Design review of a minibinder against a Deefgea phosphate-binding protein

The starting design is an 88-residue helical minibinder that sits against a helix and adjoining loop of its target, the phosphate ABC transporter substrate-binding protein from Deefgea. All structures and binding outcomes here are predictions from modeling, not measurements.

Target sequence: MMKNSLLITLMALCINSANAELWVITNQQSNVSTLTPQQVSDVYLGRLLGNNTPLQPIEINSDELRRRFYFALTGKPLVKIDAYWARLQFAGQQKPPRRLADQTSVIKSISLNQDQIGFIEANSLPSNSGVKVVLKLE

Starting binder: DELVKFAIKRLKKIKNGDDSLKKAKKLLKEYKKHEKITIEELKEAKEDNGDDSEEVKEVKKDLRKIRVGKRLVKKFIKKIKKEEKENN

Structure prediction before any mutation:
């Protein structure tokens, strides 16, 4: 009974990951080839990578996708991420990542800007888009 | 230095636009809201990481900067009210 329930849960997660998996993307011409979840988390929390590679994080204007993304990276609910950025902004430290309207806009912006990084659903990435995948999140 | 730039930039936009007092009061409300949230973040950081942790030190620094910004907005509101009284 419990063994079958765990298997069903794992199968559901695998199926949903195949259709709702999040991919982190950069410009095709970027010198970055792969990133760890910690490196992506650092960029999206306003920190520089250790090698001083400047990556400009871009968000999609979707609370559902943002919630999944930040939970996968940090284990924190979106309300905590929003509070973190509000604190930094009102303390005069940093602005939060820029939000674009949809996944097509994110892909387009990254294809035109070598220092940008973004996230999209895997099934939204067209072939020959001018971007490359540097991390696959579950 | 960065704190002063952020607060001053927002206050300059308000000064140059219409409805300066209304917009300044709205900004003050935002500073009070985020001060309250940051106080809660500080409490959580102390519980999670300890009073002397780097996270607590960063949140304390940010809270001080938010409070300075709040005081600047209060002073700006007081100046607008004085100017409006003198012009009426």
């Amino acid at each position: 009974m419990m063994k079958n329930s765990l298997l069903i849960t794992l199968m559901a997660l695998c199926i949903n990951s195949a259709n709702a998996e999040l991919w982190v993307i950069t410009n095709q011409q970027s010198n970055v080839s792969t990133l760890t979840p910690q490196q992506v988390s650092d960029v999206y929390l306003g920190r520089l990578l250790g090698n001083n590679t400047p990556l400009q994080p871009i968000e999609i204007n979707s609370d559902e996708l943002r919630r999944r993304f930040y939970f996968a990276l940090t284990g924190k609910p979106l309300v905590k991420i929003d509070a973190y950025w509000a604190r930094l902004q009102f303390a005069g430290q940093q602005k939060p990542p820029r939000r674009l309207a949809d996944q097509t806009s994110v892909i387009k912006s990254i294809s035109l800007n070598q220092d940008q990084i973004g996230f999209i659903e895997a099934n939204s990435l067209p072939s020959n888009s001018g971007v490359k995948v540097v991390l696959k999140l579950e | 230095d960065e704190l002063v730039k952020f607060a001053i930039k927002r206050l300059k936009k308000i000064k140059n636009g219409d409805d300066s007092l209304k917009k300044a009061k709205k900004l003050l409300k935002e500073y009070k809201k985020h001060e309250k949230i940051t106080i809660e973040e500080l409490k959580e950081a102390k519980e999670d990481n300890g009073d002397d942790s780097e996270e607590v030190k960063e949140v304390k620094k940010d809270l001080r900067k938010i409070r300075v910004g709040k005081r600047l907005v209060k002073k700006f509101i007081k100046k607008i009210k004085k100017e409006e009284k003198e012009n009426n």

The binder's first helix lays Leu3 on target Ala91 and Phe6 across target Gln89, Phe90 and Gly92. From the second, Glu30, Tyr31 and His34 surround target Phe90, while Glu41 and Glu44 form salt bridges with target Arg87 and Lys80, respectively. The third brings Val59, Asp62 and Ile66 against target Arg87. This design is the first parent sequence, against which replacements are judged.

Swapped into the parent sequence, Leu3Phe is predicted to impair binding. The ring still touches target Ala91, but binder Asp62 and Lys65 lose that residue and Val59 loses target Arg87. The added bulk may nudge the third helix away.

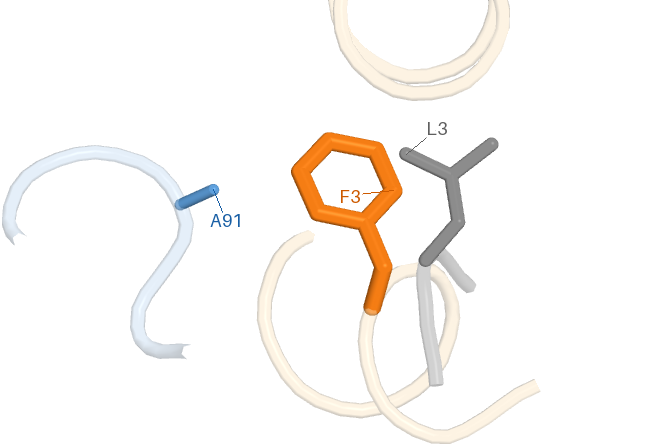
Leu3Phe beside target Ala91, with the old binder overlaid on the new pose, the old side chain gray, the new one orange and the target blue. The close-ups each come from a single predicted structure, whose polar contacts are dashed; the text counts only contacts that most of the models share.

Leu3Val appears to improve modeled binding. Valine keeps the contact with target Ala91, so the contacts alone do not explain the gain, though a compact side chain may fit more easily there. Val3 joins the parent sequence.

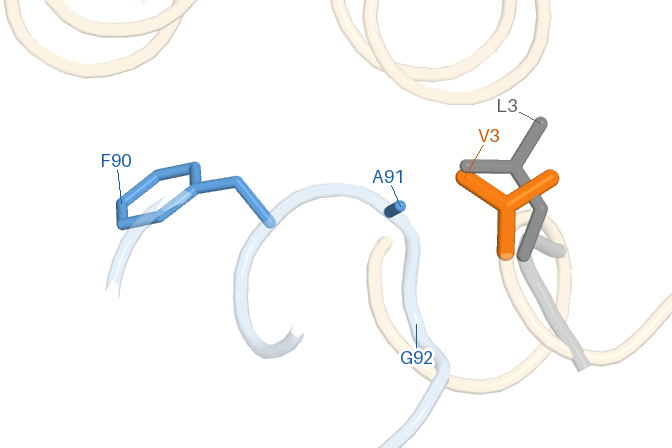
Leu3Val with target Phe90, Ala91 and Gly92.

For Ile66Thr, the predicted change in binding is a large decrease, and no reliable pose emerges. In the parent, this third-helix isoleucine rests against target Arg87, Phe90 and Ala91. A smaller, polar threonine probably covers that largely nonpolar patch poorly.

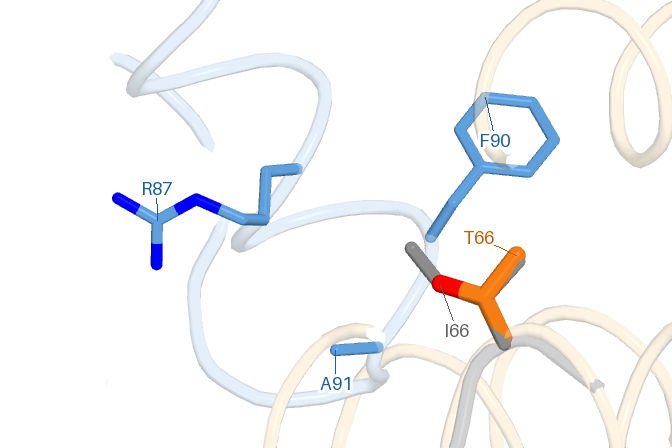
Ile66Thr, overlaid on the earlier pose, with target Arg87, Phe90 and Ala91.

In this binder, Phe6Ile and Glu41Gln together boost predicted binding. Position 6 gives up its packing on target Gln89 and Phe90 and only grazes Ala91 and Gly92. Gln41 trades the salt bridge with target Arg87 for hydrogen bonds to that residue and the backbone of target Ala83; unlike a carboxylate, its amide can both donate and accept. Binder Arg10 also settles on target Phe90 and hydrogen-bonds to its backbone, perhaps using room the old ring occupied. This trial cannot divide the credit, and both replacements carry forward.

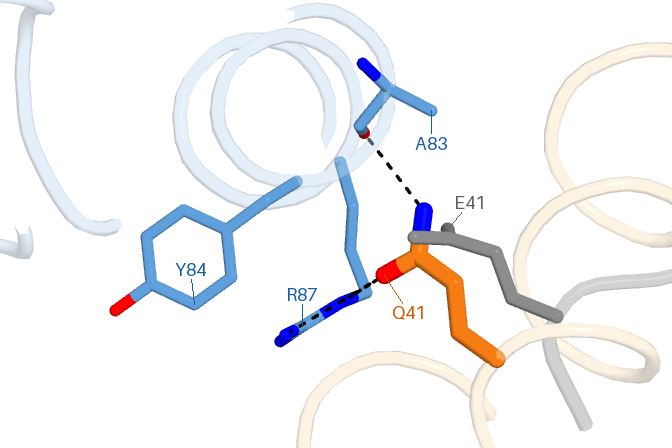
Glu41Gln with target Ala83, Tyr84 and Arg87.

Carrying Asp48Val and Asp62Met, the binder is predicted to bind far more weakly than its parent, and its placement becomes uncertain. Asp48 only brushes target Lys76, whereas Asp62 forms a salt bridge with target Arg87 and a hydrogen bond with target Gln93. Methionine cannot reproduce that chemistry, making it the likelier cause, although neither replacement is tested alone.

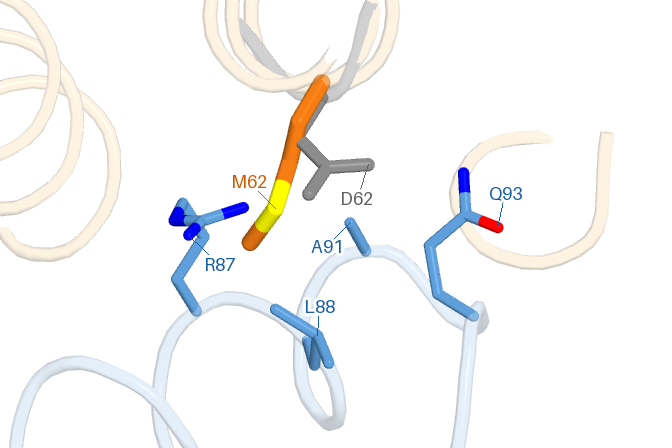
Asp62Met, overlaid on the earlier pose, with target Arg87, Leu88, Ala91 and Gln93.

Val4Ser, Glu44Asp and Val56Thr together amount to a predicted upgrade. Positions 4 and 56 make no lasting target contact before or after. The shorter Asp44 keeps the salt bridge to target Lys80 but no longer packs against it. These contacts do not account for the gain, and all three replacements enter the parent sequence as a group.

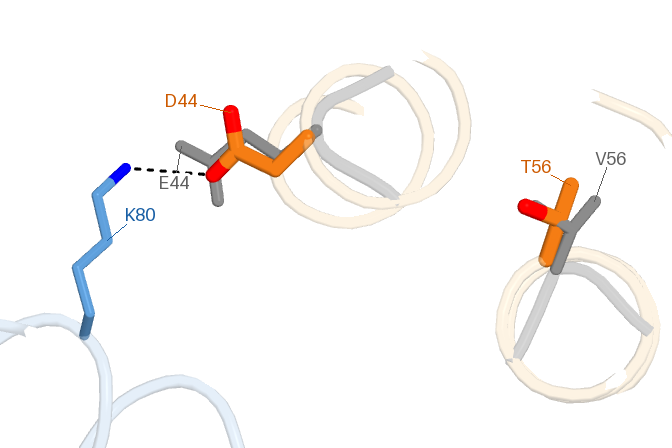
Glu44Asp and Val56Thr, with target Lys80.

Introduced into the new parent, Tyr31Gln sharply impairs predicted binding and leaves no dependable pose. The second-helix tyrosine lies against target Phe90, and a flexible, polar glutamine presumably cannot replace its broad aromatic surface.

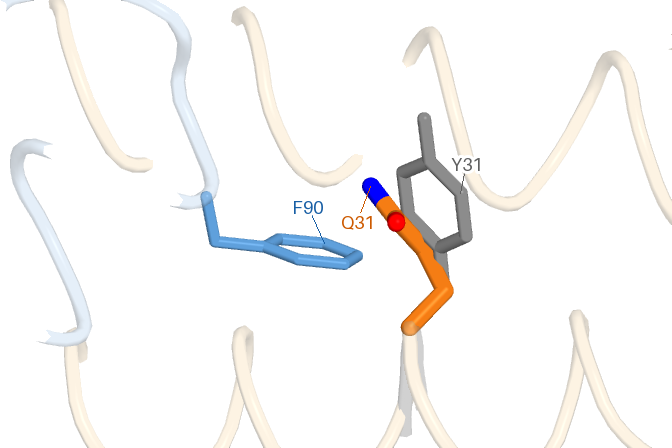
Tyr31Gln, overlaid on the earlier pose, with target Phe90.

Val3Leu, Leu11Ile and Lys61Arg appear to have little combined effect on modeled binding. None of these positions holds a steady target contact in either version. Position 3 has by now left target Ala91, which may be why leucine is tolerated. The parent stays.

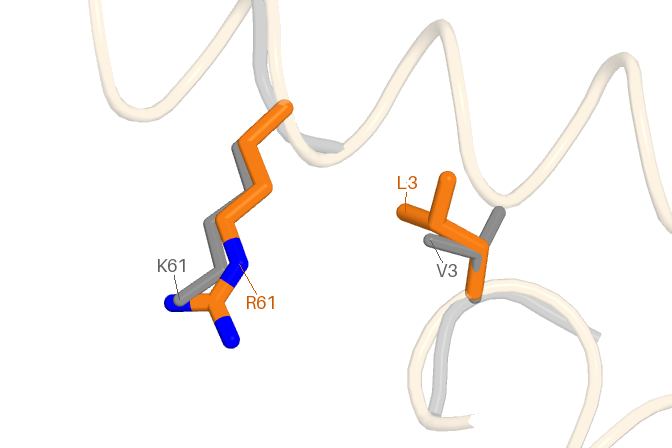
Lys61Arg and Val3Leu, with no target residue near enough to show.

For Val3Leu, Lys15Arg and Glu54Asp, the prediction is essentially no change in binding. Each preserves the character of its side chain, and none engages the target consistently. They are not kept.

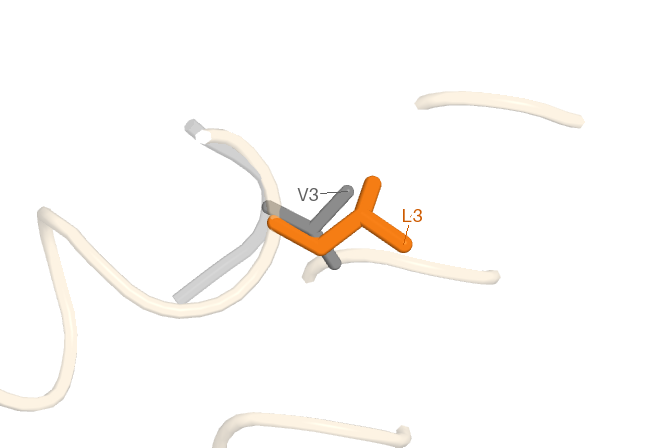
Val3Leu, with no target residue close by.

In this binder, Val3Leu, Ile8Leu and Lys61Arg leave predicted binding about the same. The replaced positions again lack stable target contacts. Binder Asp62 stops packing on target Gln93, which suggests that this packing is dispensable. The parent is retained.

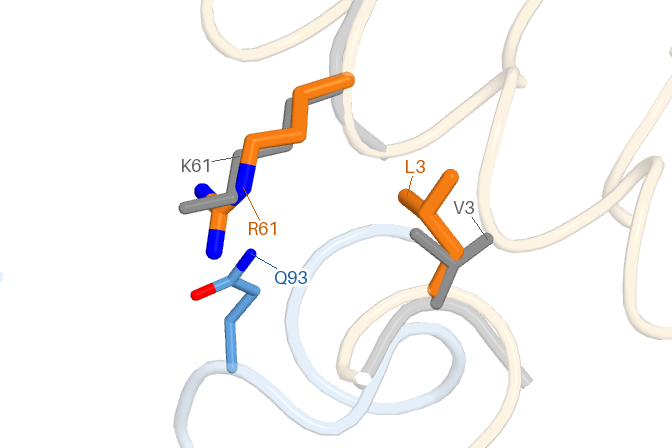
Lys61Arg and Val3Leu, with target Gln93.

With Arg10Val, the binder's expected binding falls far below the parent's. The short valine loses both the packing on target Phe90 and the hydrogen bond to its backbone. The effect spreads, as binder Glu30 leaves target Phe90 and Asp62 releases target Gln93. Arginine's reach seems to help secure this end of the interface.

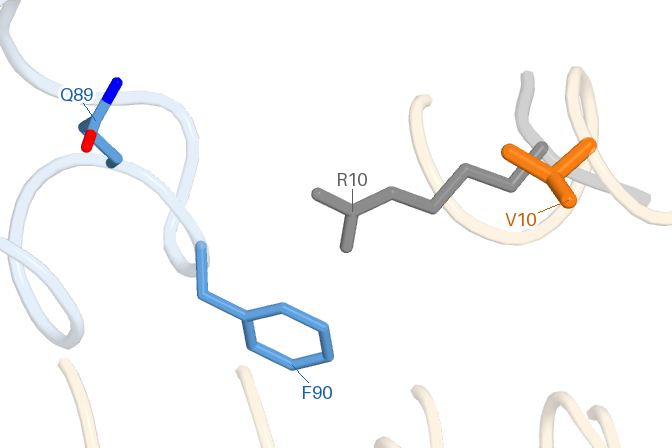
Arg10Val with target Gln89 and Phe90.

Think of Ile80Leu as neutral for predicted binding. It exchanges similar hydrophobic side chains at a third-helix position with no regular target contact, and it is not adopted.

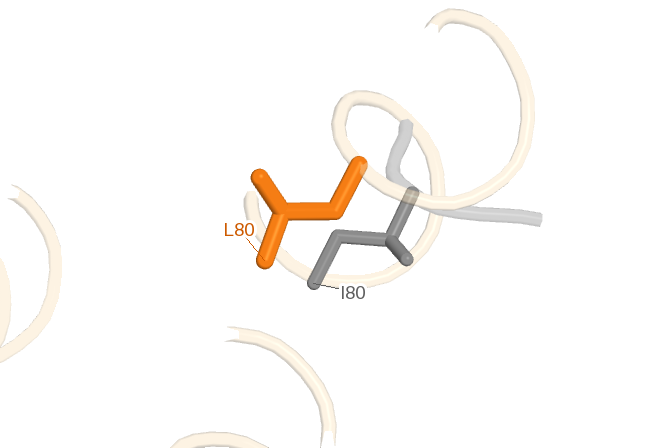
Ile80Leu, with no target residue within range.

Placed in the parent sequence, Arg10Tyr is predicted to weaken binding. Tyrosine hydrogen-bonds to target Gln89 in place of arginine's hold on target Phe90. Binder Ile6 and Lys65 pick up target Gly92 and Ala91, respectively, but binder Lys9 comes near the like-charged target Lys95. The new contacts seem to compensate only in part.

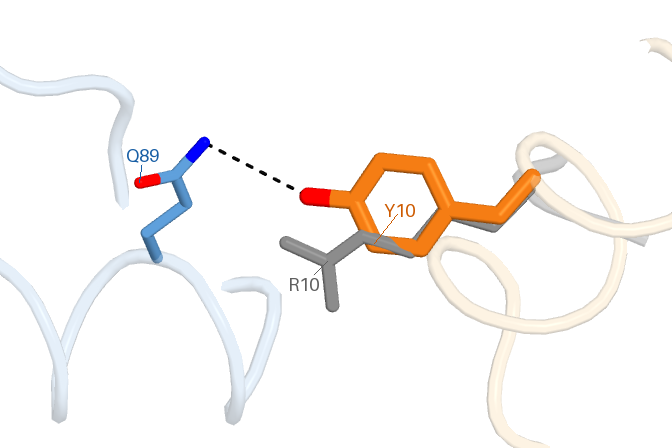
Arg10Tyr with target Gln89, the old binder overlaid on the new pose.

Arg10Lys appears to impair modeled binding severely. Lysine keeps the positive charge, yet only skims target Phe90 and makes no hydrogen bond to its backbone. Taken with valine and tyrosine, this suggests that the site needs arginine's flat, hydrogen-donating guanidinium group, and that charge or size alone is insufficient.

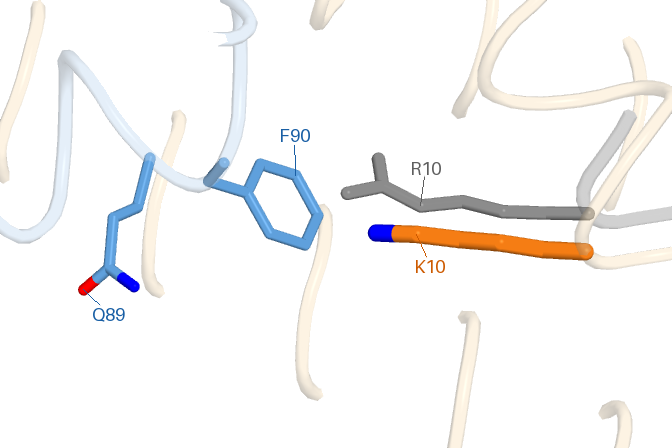
Arg10Lys with target Gln89 and Phe90.

The computed result of Ile6Val with Lys15Arg is a decrease in binding. Position 15 stays clear of the target. Ile6 lightly touches target Phe90, Ala91 and Gly92, while Val6 settles on target Gln93, and binder Arg10 loses its grip on target Phe90. Since Lys15Arg was tolerated in an earlier combination, Val6 is the likelier cause, perhaps because isoleucine helps position Arg10.

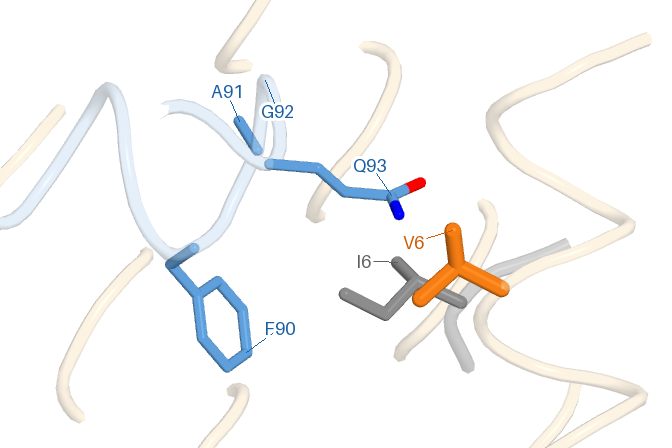
Ile6Val with target Phe90, Ala91, Gly92 and Gln93.

In this binder, Glu55Arg greatly reduces predicted binding, and the model finds no convincing pose. In the parent, this third-helix glutamate forms salt bridges with target Arg47 and Arg87. Reversing its charge probably turns that attraction into repulsion.

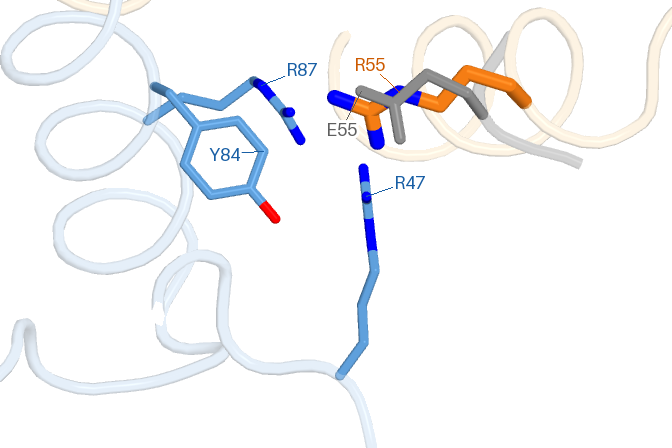
Glu55Arg, overlaid on the earlier pose, with target Arg47, Tyr84 and Arg87.

Carrying Gln41Glu, the binder is predicted to be heavily impaired relative to its parent. Glutamate restores the salt bridge to target Arg87 but loses the hydrogen bond to the backbone of target Ala83, and binder Arg10 comes off target Phe90. This lone reversal shows that the model favors Gln41 in this background. With binder Glu55 and Asp62 already pairing with target Arg87, a backbone hydrogen bond may be worth more than another acid.

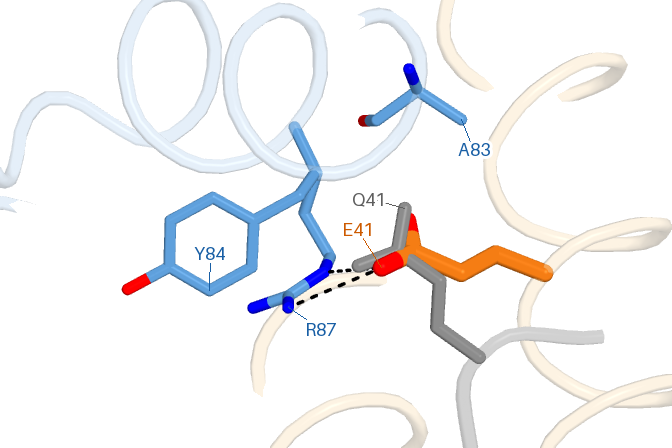
Gln41Glu with target Ala83, Tyr84 and Arg87.

The best design overall combines Leu3Val, Val4Ser, Phe6Ile, Glu41Gln, Glu44Asp and Val56Thr. Its predicted binding is far better than that of the starting design, and its interface is modeled with confidence.

Final binder: DEVSKIAIKRLKKIKNGDDSLKKAKKLLKEYKKHEKITIEQLKDAKEDNGDDSEETKEVKKDLRKIRVGKRLVKKFIKKIKKEEKENN

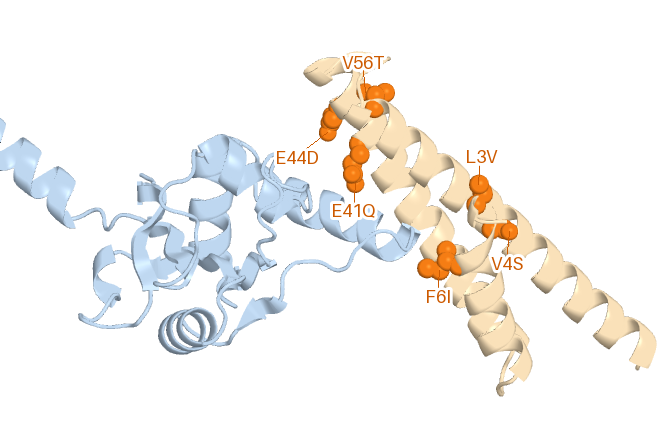
The final complex, with the target pale blue, the binder pale orange and side chains that differ from the start as orange spheres.

The predictions favor a binder built around target Phe90 and Arg87. Target Phe90 is best served by an aromatic Tyr31, a hydrophobic Ile66 and an Arg10 that reaches its backbone, with binder Glu30 and His34 alongside and Ile6 possibly supporting the arginine. Around target Arg87, they favor acids at binder positions 55 and 62, which also reach target Arg47 and Gln93, respectively, packing from Thr38 and Val59, and a neutral amide at 41 that bonds to the backbone of target Ala83. An acid at binder position 44 pairs with target Lys80.

The predictions argue against a bulky ring at binder position 3, smaller polar residues at 31 or 66, valine, tyrosine or lysine at 10, glutamate at 41 and a positive charge at 55, and probably against valine at 6 or losing the acid at 62. Conservative replacements confined to positions away from the target make little predicted difference.